Side-chain changes in a minibinder against a Streptomyces oxidoreductase

The surface covered by the binder centred on a largely hydrophobic stretch of beta strand, bordered by aromatic side chains and several arginines. It belonged to a nitroreductase family deazaflavin-dependent oxidoreductase from an unclassified Streptomyces. The binder, 71 residues long, lay against it with its first and third helices.

Target sequence: MADMAAFRHGTATGRKVSRWSRWVQRVNNVAHVALYERTNGRLGKRMLGNQVGILTTRRPQGGDPYSVPLFTFPDGEDVVVVASYRGSVHHPRWYRNLLADPDAVLRVGGRVRPVRATVMEGDERAEWWQRIVDGFQGYAEYQRRTSRELPLVRLTPRPDAE

Starting binder sequence: MKSKSEALQELFGVLQELVDEADDERTARRFAGRIARRAEEALDAGVDPEDINELQEIHFEVARENREARR

Backbone model:
């Protein structure tokens, strides 16, 4: 299991294909990706104002891929997603996976992008929460169901991915 | 009466629970009634039936692939 520092070090030694790049390739080859591409004419359009993307995270043990479709909230090159889980007291698996390993792959509208996850905090989180609730009132209801603050996650394209 | 947005969001939410909790086909079947009810609500709110179908199909496929990846 390579950490990110070792991953970057490997690329600096002239090796063409890193362990990170091979993992990204594995994610791109899973069968549900082909299904998403065939339906992308509908899911890739804004469905009620937002595109549906597929986020693939690494499971904490073994690094196996774990995928989930999500509504995406674009912010320039970044994408914001909500770990609501319909207001459950438990976080969804994809969010827990990102806490263990924030590197993931996001597929939206036919584009596959390696991303890095950051949990949004403070005024930034508060501003985005209000925006999201204004567009999707159901998230306010989900928040009322639980004492846990629903995490908002920013997904930023990784600079060393192509 | 729910808007299109609210009804679709509820359907999406139940489908995400399916993805997260359905470790086998039997467990997945336990979601059938809840999914059907939310899909019916989305139809009543005017959501395009093909959008409902494609959203369901992608979640079912993702859930299956996630189960197989655990091997």
């Amino acid at each position: 299991m390579a950490d990110m520092a070792a991953f970057r070090h490997g690329t600096a030694t002239g090796r063409k294909v890193s362990r990170w790049s091979r993992w990204v390739q594995r994610v791109n080859n899973v069968a549900h990706v082909a299904l998403y591409e065939r339906t992308n004419g509908r899911l890739g359009k804004r469905m009620l104002g937002n595109q549906v993307g597929i986020l693939t995270t690494r499971r904490p043990q073994g690094g196996d891929p774990y995928s989930v479709p999500l509504f995406t909230f674009p912010d320039g090159e970044d994408v914001v997603v909500v770990a609501s889980y319909r207001g459950s007291v438990h976080h969804p698996r994809w969010y827990r996976n990102l806490l263990a390993d924030p590197d993931a792959v996001l597929r939206v509208g036919g584009r596959v992008r390696p991303v890095r996850a950051t949990v949004m905090e403070g005024d930034e989180r508060a501003e985005w929460w209000q925006r999201i609730v204004d567009g999707f009132q159901g998230y306010a209801e989900y928040q009322r169901r639980t004492s846990r603050e629903l995490p908002l996650v920013r997904l930023t394209p990784r600079p060393d991915a192509e | 009466m729910k808007s299109k947005s609210e009804a679709l969001q509820e359907l999406f939410g139940v489908l995400q629970e399916l993805v997260d909790e359905a470790d086998d086909e039997r467990t997945a079947r336990r979601f059938a009634g809840r999914i059907a009810r939310r899909a019916e609500e989305a139809l009543d709110a005017g959501v395009d039936p093909e959008d409902i179908n494609e959203l369901q199909e992608i979640h079912f496929e993702v859930a299956r692939e996630n189960r197989e990846a655990r091997r």

All structures and changes in binding described here were computed, not measured. Each mutant was made from the working design, meaning the best design up to that point, and compared with it.

The first mutant changed F to W at position 12, in the binder's first helix, where the phenylalanine rested against target V52, P69, L70 and F71. All told, this variant was predicted to bind more strongly. The tryptophan kept the same partners, and binder Q16 gained contact with target Y85. The larger ring probably covered the hydrophobic patch more fully. W12 entered the working design.

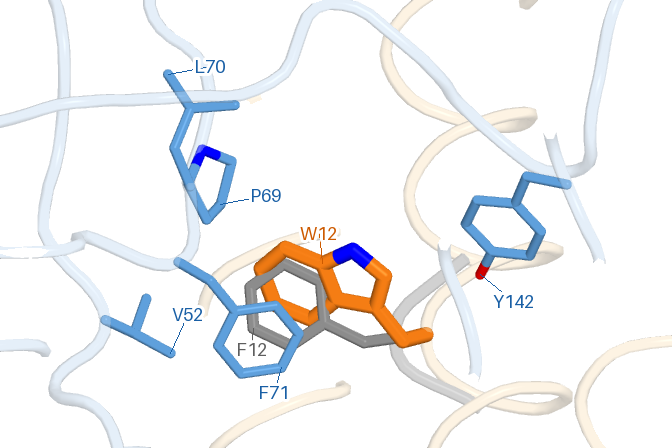
F to W at position 12, with the old side chain gray, the new one orange, and target V52, P69, L70, F71 and Y142 blue. Each close-up shows one of several predicted models, with close polar atoms joined by dashes; the text follows the consensus of the predictions, so the two can differ.

The next mutant changed W to V at position 12, replacing the ring that lay on target V52, P69, L70 and F71. Introduced into this binder, valine was a large setback for predicted binding. Of those partners it retained only F71, suggesting that a short, branched side chain could not span the patch, however hydrophobic it was.

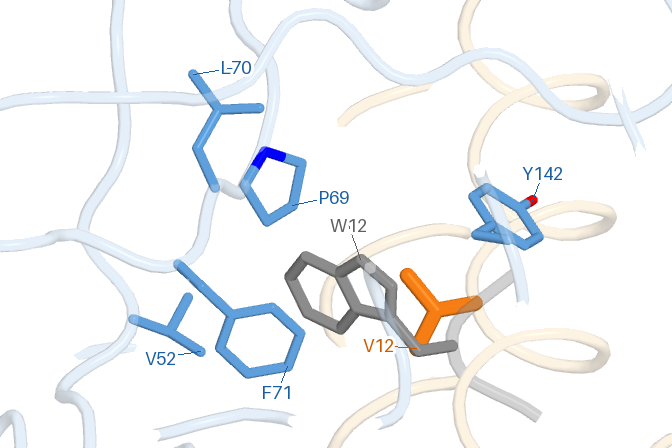
W to V at position 12, beside target V52, P69, L70 and F71.

Three changes came together: G to S at position 13, H to Y at position 59 and R to S at position 70. The glycine grazed target Y85, R86 and Y142, while in the third helix the histidine lay on target P69 and the arginine against target R59. The result was far worse predicted binding. The tyrosine hydrogen-bonded to the P69 backbone, but both serines made only marginal contacts, and binder W12 lost its packing on P69. The tyrosine may have crowded the tryptophan, although no single change could be blamed.

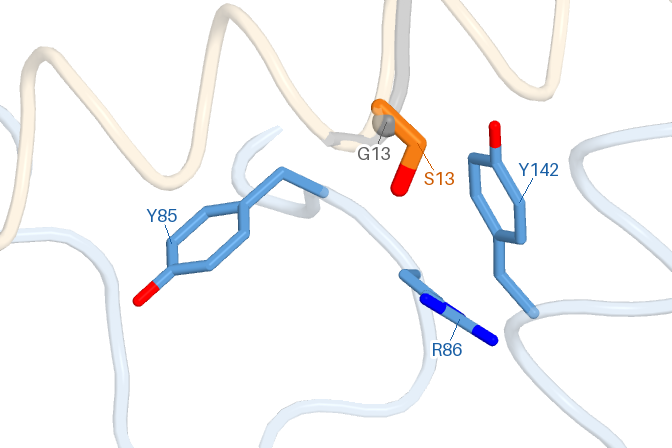
G to S at position 13, near target Y85, R86 and Y142.

Another mutant combined W to Y at position 12, G to L at position 13 and R to Q at position 71. The tryptophan covered the hydrophobic patch, the glycine scarcely reached the target, and the terminal arginine had no stable partner. This form of the binder was predicted to grip the target more tightly. In a shifted pose, Y12 lay against target L70 and F71 and hydrogen-bonded to the F71 backbone, L13 met target Y142, and Q71 remained free. The hydrogen bond and the added nonpolar contact were plausible contributors, but their effects were not separated. All three changes were carried forward.

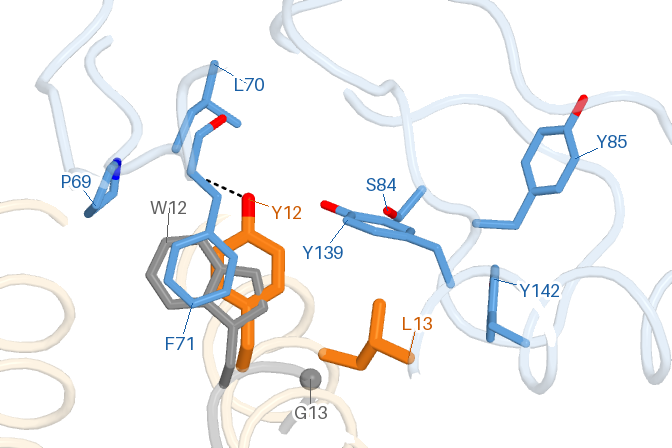
W to Y at position 12 and G to L at position 13, among target residues including L70, F71, Y85 and Y142.

The change of E to D at position 10 shortened a first-helix side chain that formed a salt bridge with target R145. For this binder, predicted association was on par with the working design. Aspartate preserved the bridge, so either length apparently served. The working design kept E10.

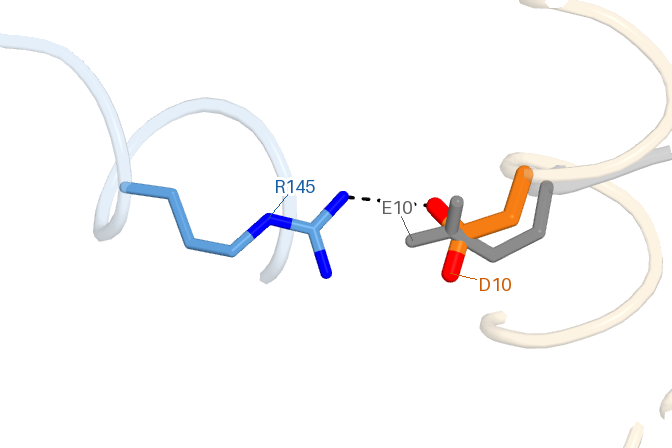
E to D at position 10, beside target R145.

In the third helix, L to Q at position 55 replaced a leucine in contact with target M47. The verdict on predicted binding was that it worsened greatly. The mutant could not be placed reliably on the target, leaving its contacts unknown. A polar amide may have been a poor substitute in a nonpolar contact, or may have disturbed the binder's own packing.

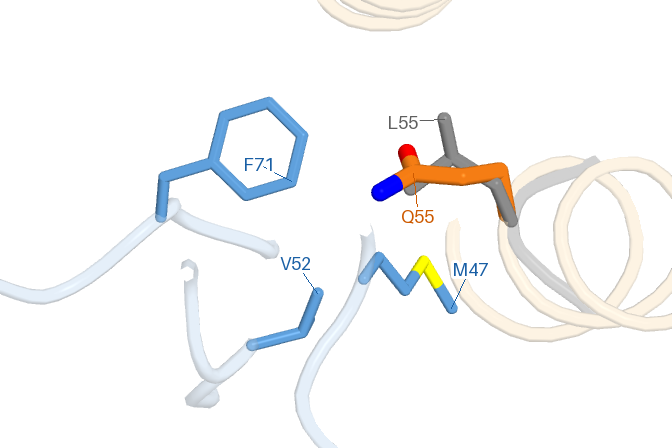
L to Q at position 55, with the mutant laid onto the earlier pose near target M47, V52 and F71.

The change of Y to I at position 12 replaced the tyrosine that touched target L70 and F71 and bonded to the F71 backbone. All told, the variant was expected to bind far more weakly. Isoleucine contacted only F71 and offered no hydroxyl, and binder L8 also lost contact with F71. As with valine, a beta-branched side chain seemed to lack the reach and broad face of an aromatic ring.

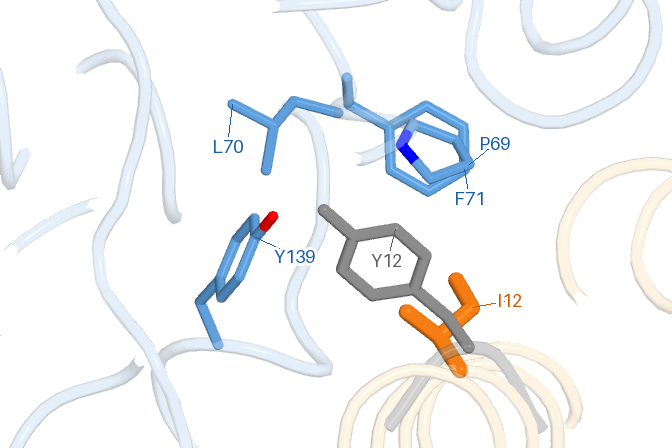
Y to I at position 12, beside target P69, L70, F71 and Y139.

Near the end of the third helix came N to D at position 66. The asparagine rested on target Y66 and hydrogen-bonded to the backbone of target S67, while its own backbone bonded to target R59. Introduced here, aspartate was a major setback for computed binding. It formed a salt bridge with R59, but the earlier contacts disappeared and the pose moved. Aspartate cannot donate a hydrogen bond as an amide can, which may explain why an attractive charge was no adequate replacement.

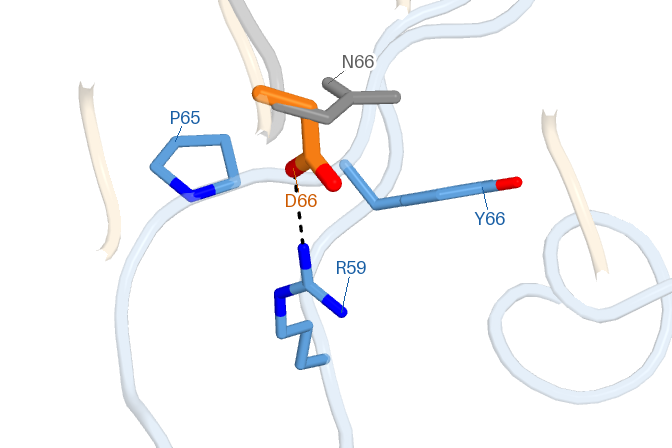
N to D at position 66, with the old binder laid onto the new pose near target R59, P65 and Y66.

The change of V to F at position 19 enlarged a first-helix residue that touched target V68 and made a backbone hydrogen bond to target Y66. In the prediction, this variant bound worse. The ring spread across target Y66, S67, V68 and P69, but the hydrogen bond was lost, the pose shifted, and binder K4 and S5 left target L48 and F136. Accommodating the ring probably cost contacts at the other end of the helix.

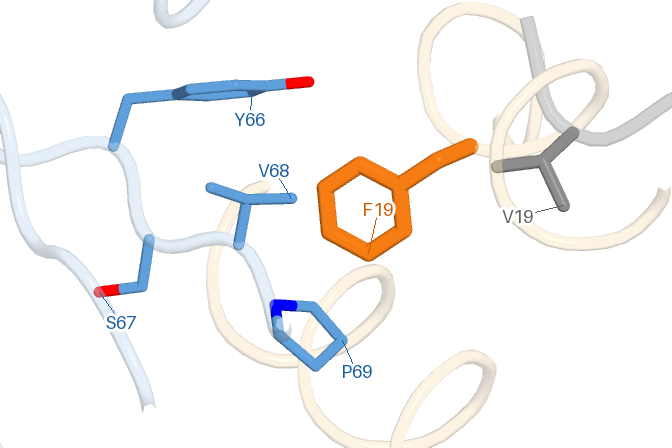
V to F at position 19, alongside target Y66, S67, V68 and P69.

The next mutant carried S to T at position 3, Q to M at position 9 and E to R at position 65. The serine had no lasting contact, the glutamine lay against target F136, G138 and Y139, and the glutamate brushed target V30. This form was predicted to grip about as tightly as the working design and was not adopted. Although the pose moved, methionine kept the glutamine's packing partners, perhaps because the two are similar in length. T3 and R65 made little or no contact.

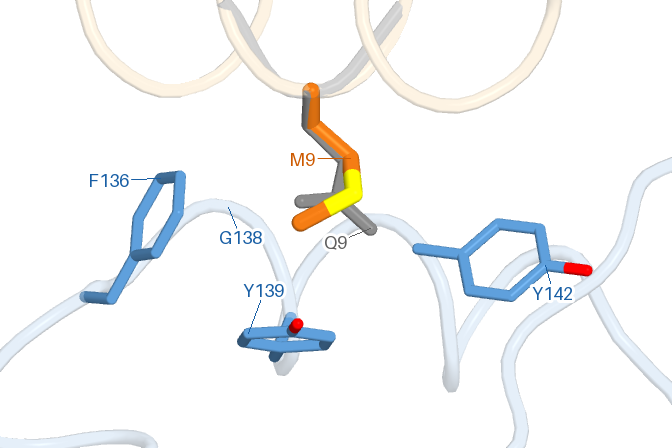
Q to M at position 9, with the old binder laid onto the new pose near target F136, G138, Y139 and Y142.

The change of E to Q at position 57 removed a third-helix charge that only skimmed target R38. For the binder carrying it, modelled association was level with the working design. The glutamine found no regular partner, consistent with a peripheral position, and E57 was retained.

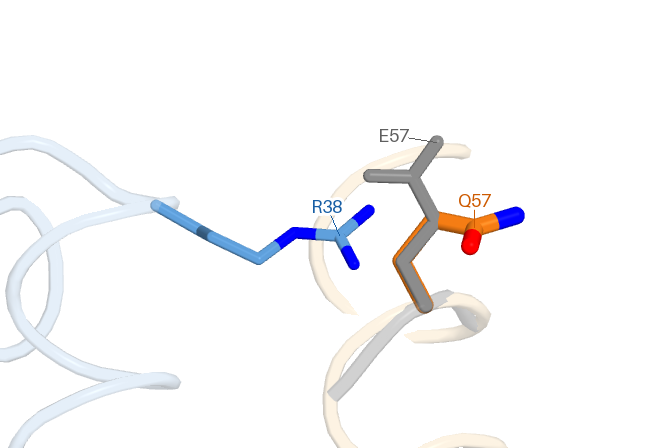
E to Q at position 57, near target R38.

A further mutant joined S to N at position 3, Y to R at position 12 and D to E at position 20. The serine was free, the tyrosine engaged target L70 and F71, and the aspartate lay against target P92 and R93, with hydrogen bonds to R93. Together these changes were a severe setback for predicted binding, and no trustworthy arrangement of the complex emerged. Placing a charge on the hydrophobic patch was a likely cause, but lengthening the closely fitted aspartate could also have mattered.

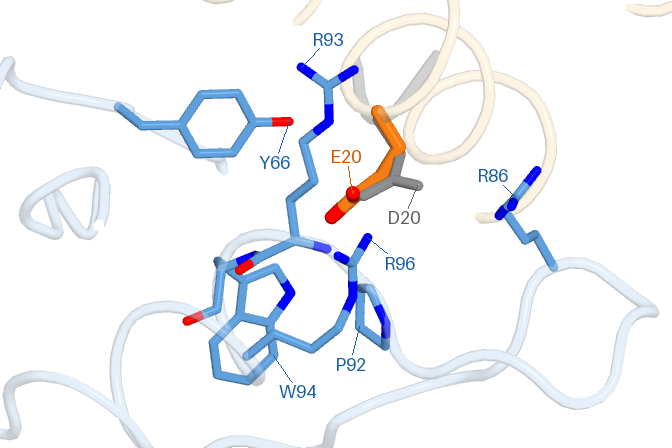
D to E at position 20, with the mutant laid onto the earlier pose near target P92, R93, W94 and R96.

Both contacting helices were altered by Q to M at position 16, E to Y at position 17 and I to F at position 58. The glutamine bonded to the backbone of target P69, the glutamate leaned on target R86, and the isoleucine nestled among target L35, L43, I54 and P69. The upshot was much poorer computed binding. In a shifted pose, M16 lacked the hydrogen bond, Y17 met target Y85 and R86, and F58 kept only I54. The ring may have fitted the isoleucine's site badly, though its effect was not isolated.

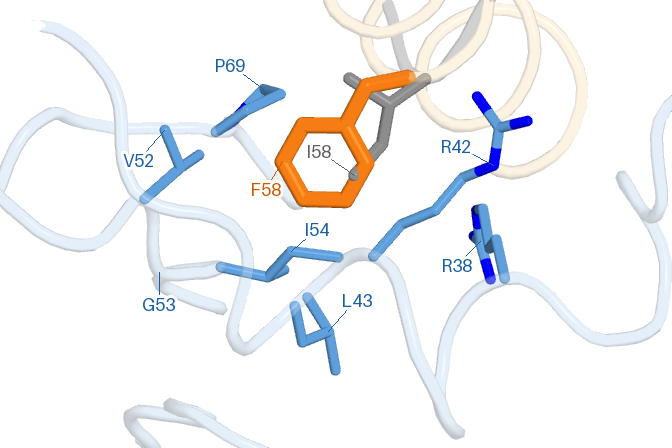
I to F at position 58, with the old binder laid onto the new pose near target L43, V52, I54 and P69.

The change of Q to M at position 16 was then made alone, replacing the amide bonded to the target P69 backbone. This form was predicted to grip less tightly. Methionine made only glancing contacts, and binder Y12 lost its hydrogen bond to target F71, suggesting that the glutamine helped align the helix along the strand. The loss was smaller than in the triple mutant, so one or both of the other changes had probably added to it there.

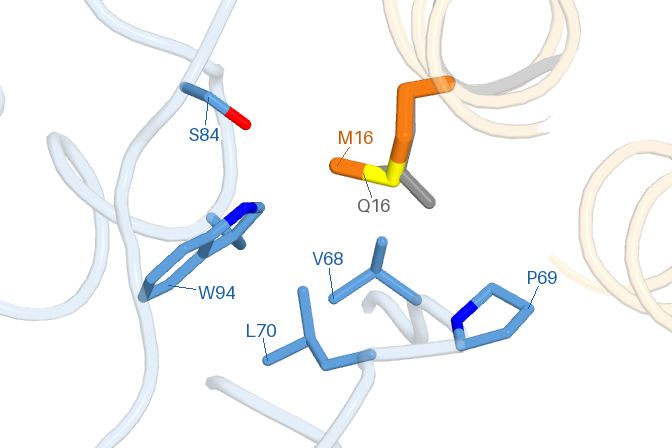
Q to M at position 16, among target V68, P69, L70, S84 and W94.

Next came K to W at position 4, V to L at position 19 and A to K at position 69. The lysine touched target L48, the valine engaged target Y66 and V68, and the alanine just reached target D64 and P65. For this binder, predicted association was disfavored relative to the working design. W4 kept L48, L19 added target P69, and K69 settled against P65. However, the pose shifted, and binder Y12 lost both its L70 contact and its bond to F71. Added bulk may again have displaced the helix, though the responsible change was uncertain.

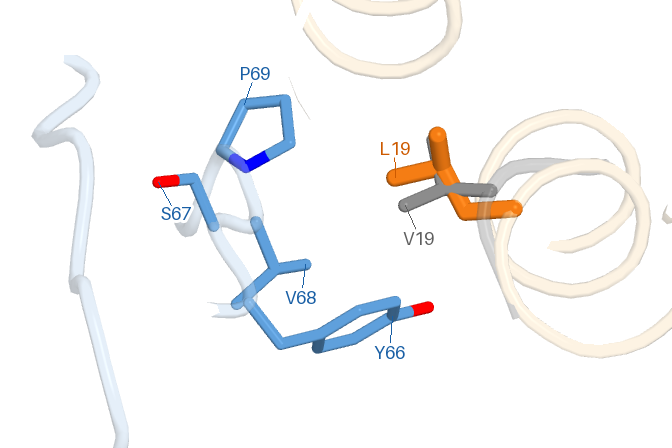
V to L at position 19, with the old binder laid onto the new pose near target Y66, S67, V68 and P69.

The change of E to Q at position 61 neutralized a third-helix residue that formed a salt bridge with target R38. The verdict on predicted binding was that it held steady, and E61 stayed. The glutamine merely brushed target L35, and the bridge between binder D51 and target K45 also disappeared. The contacts did not explain the tolerance, although exposed salt bridges often contribute little in water.

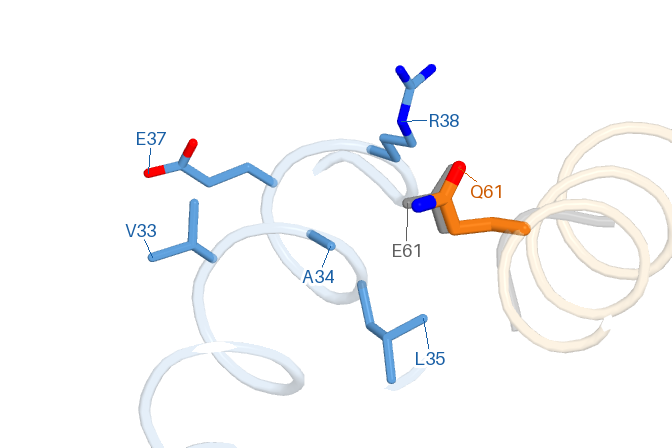
E to Q at position 61, near target L35, E37 and R38.

The best design overall came from the fourth mutant and was predicted to bind far better than the start. Its net changes were F to Y at position 12, G to L at position 13 and R to Q at position 71, and its interface was modelled with confidence.

Final binder sequence: MKSKSEALQELYLVLQELVDEADDERTARRFAGRIARRAEEALDAGVDPEDINELQEIHFEVARENREARQ

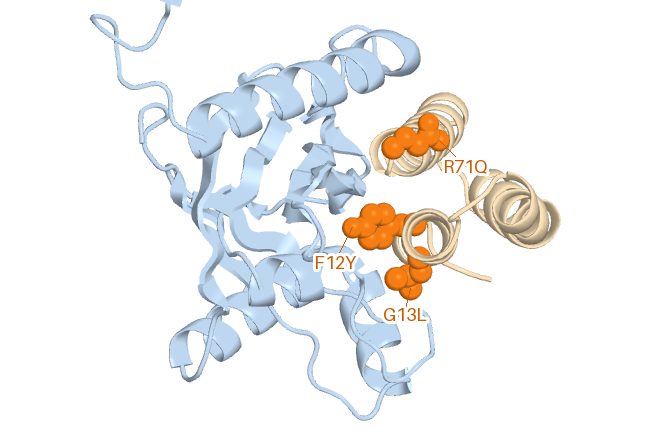
The whole final complex, with the target pale blue, the binder pale orange, and side chains that differ from the start as orange spheres.

The predictions favored a binder that combined hydrophobic packing with hydrogen bonds to the backbone of the target strand from S67 to F71. Binder position 12 called for an aromatic ring: tryptophan surpassed phenylalanine, and the best design paired tyrosine there with leucine at 13. The amides of binder Q16 and N66 supplied further backbone bonds. Binder L55 and I58 provided aliphatic packing, a compact valine suited position 19, and D20 engaged target R93, although the changes at 58 and 20 were tested only in combination.

Binder positions 3, 9, 10, 57, 61 and 65 each tolerated a substitution with little predicted effect. The predictions argued against branched aliphatic residues, and probably charge, at position 12, a polar residue at 55, extra bulk at 19, and the loss of either amide at 16 or 66, even where a new salt bridge was offered in exchange.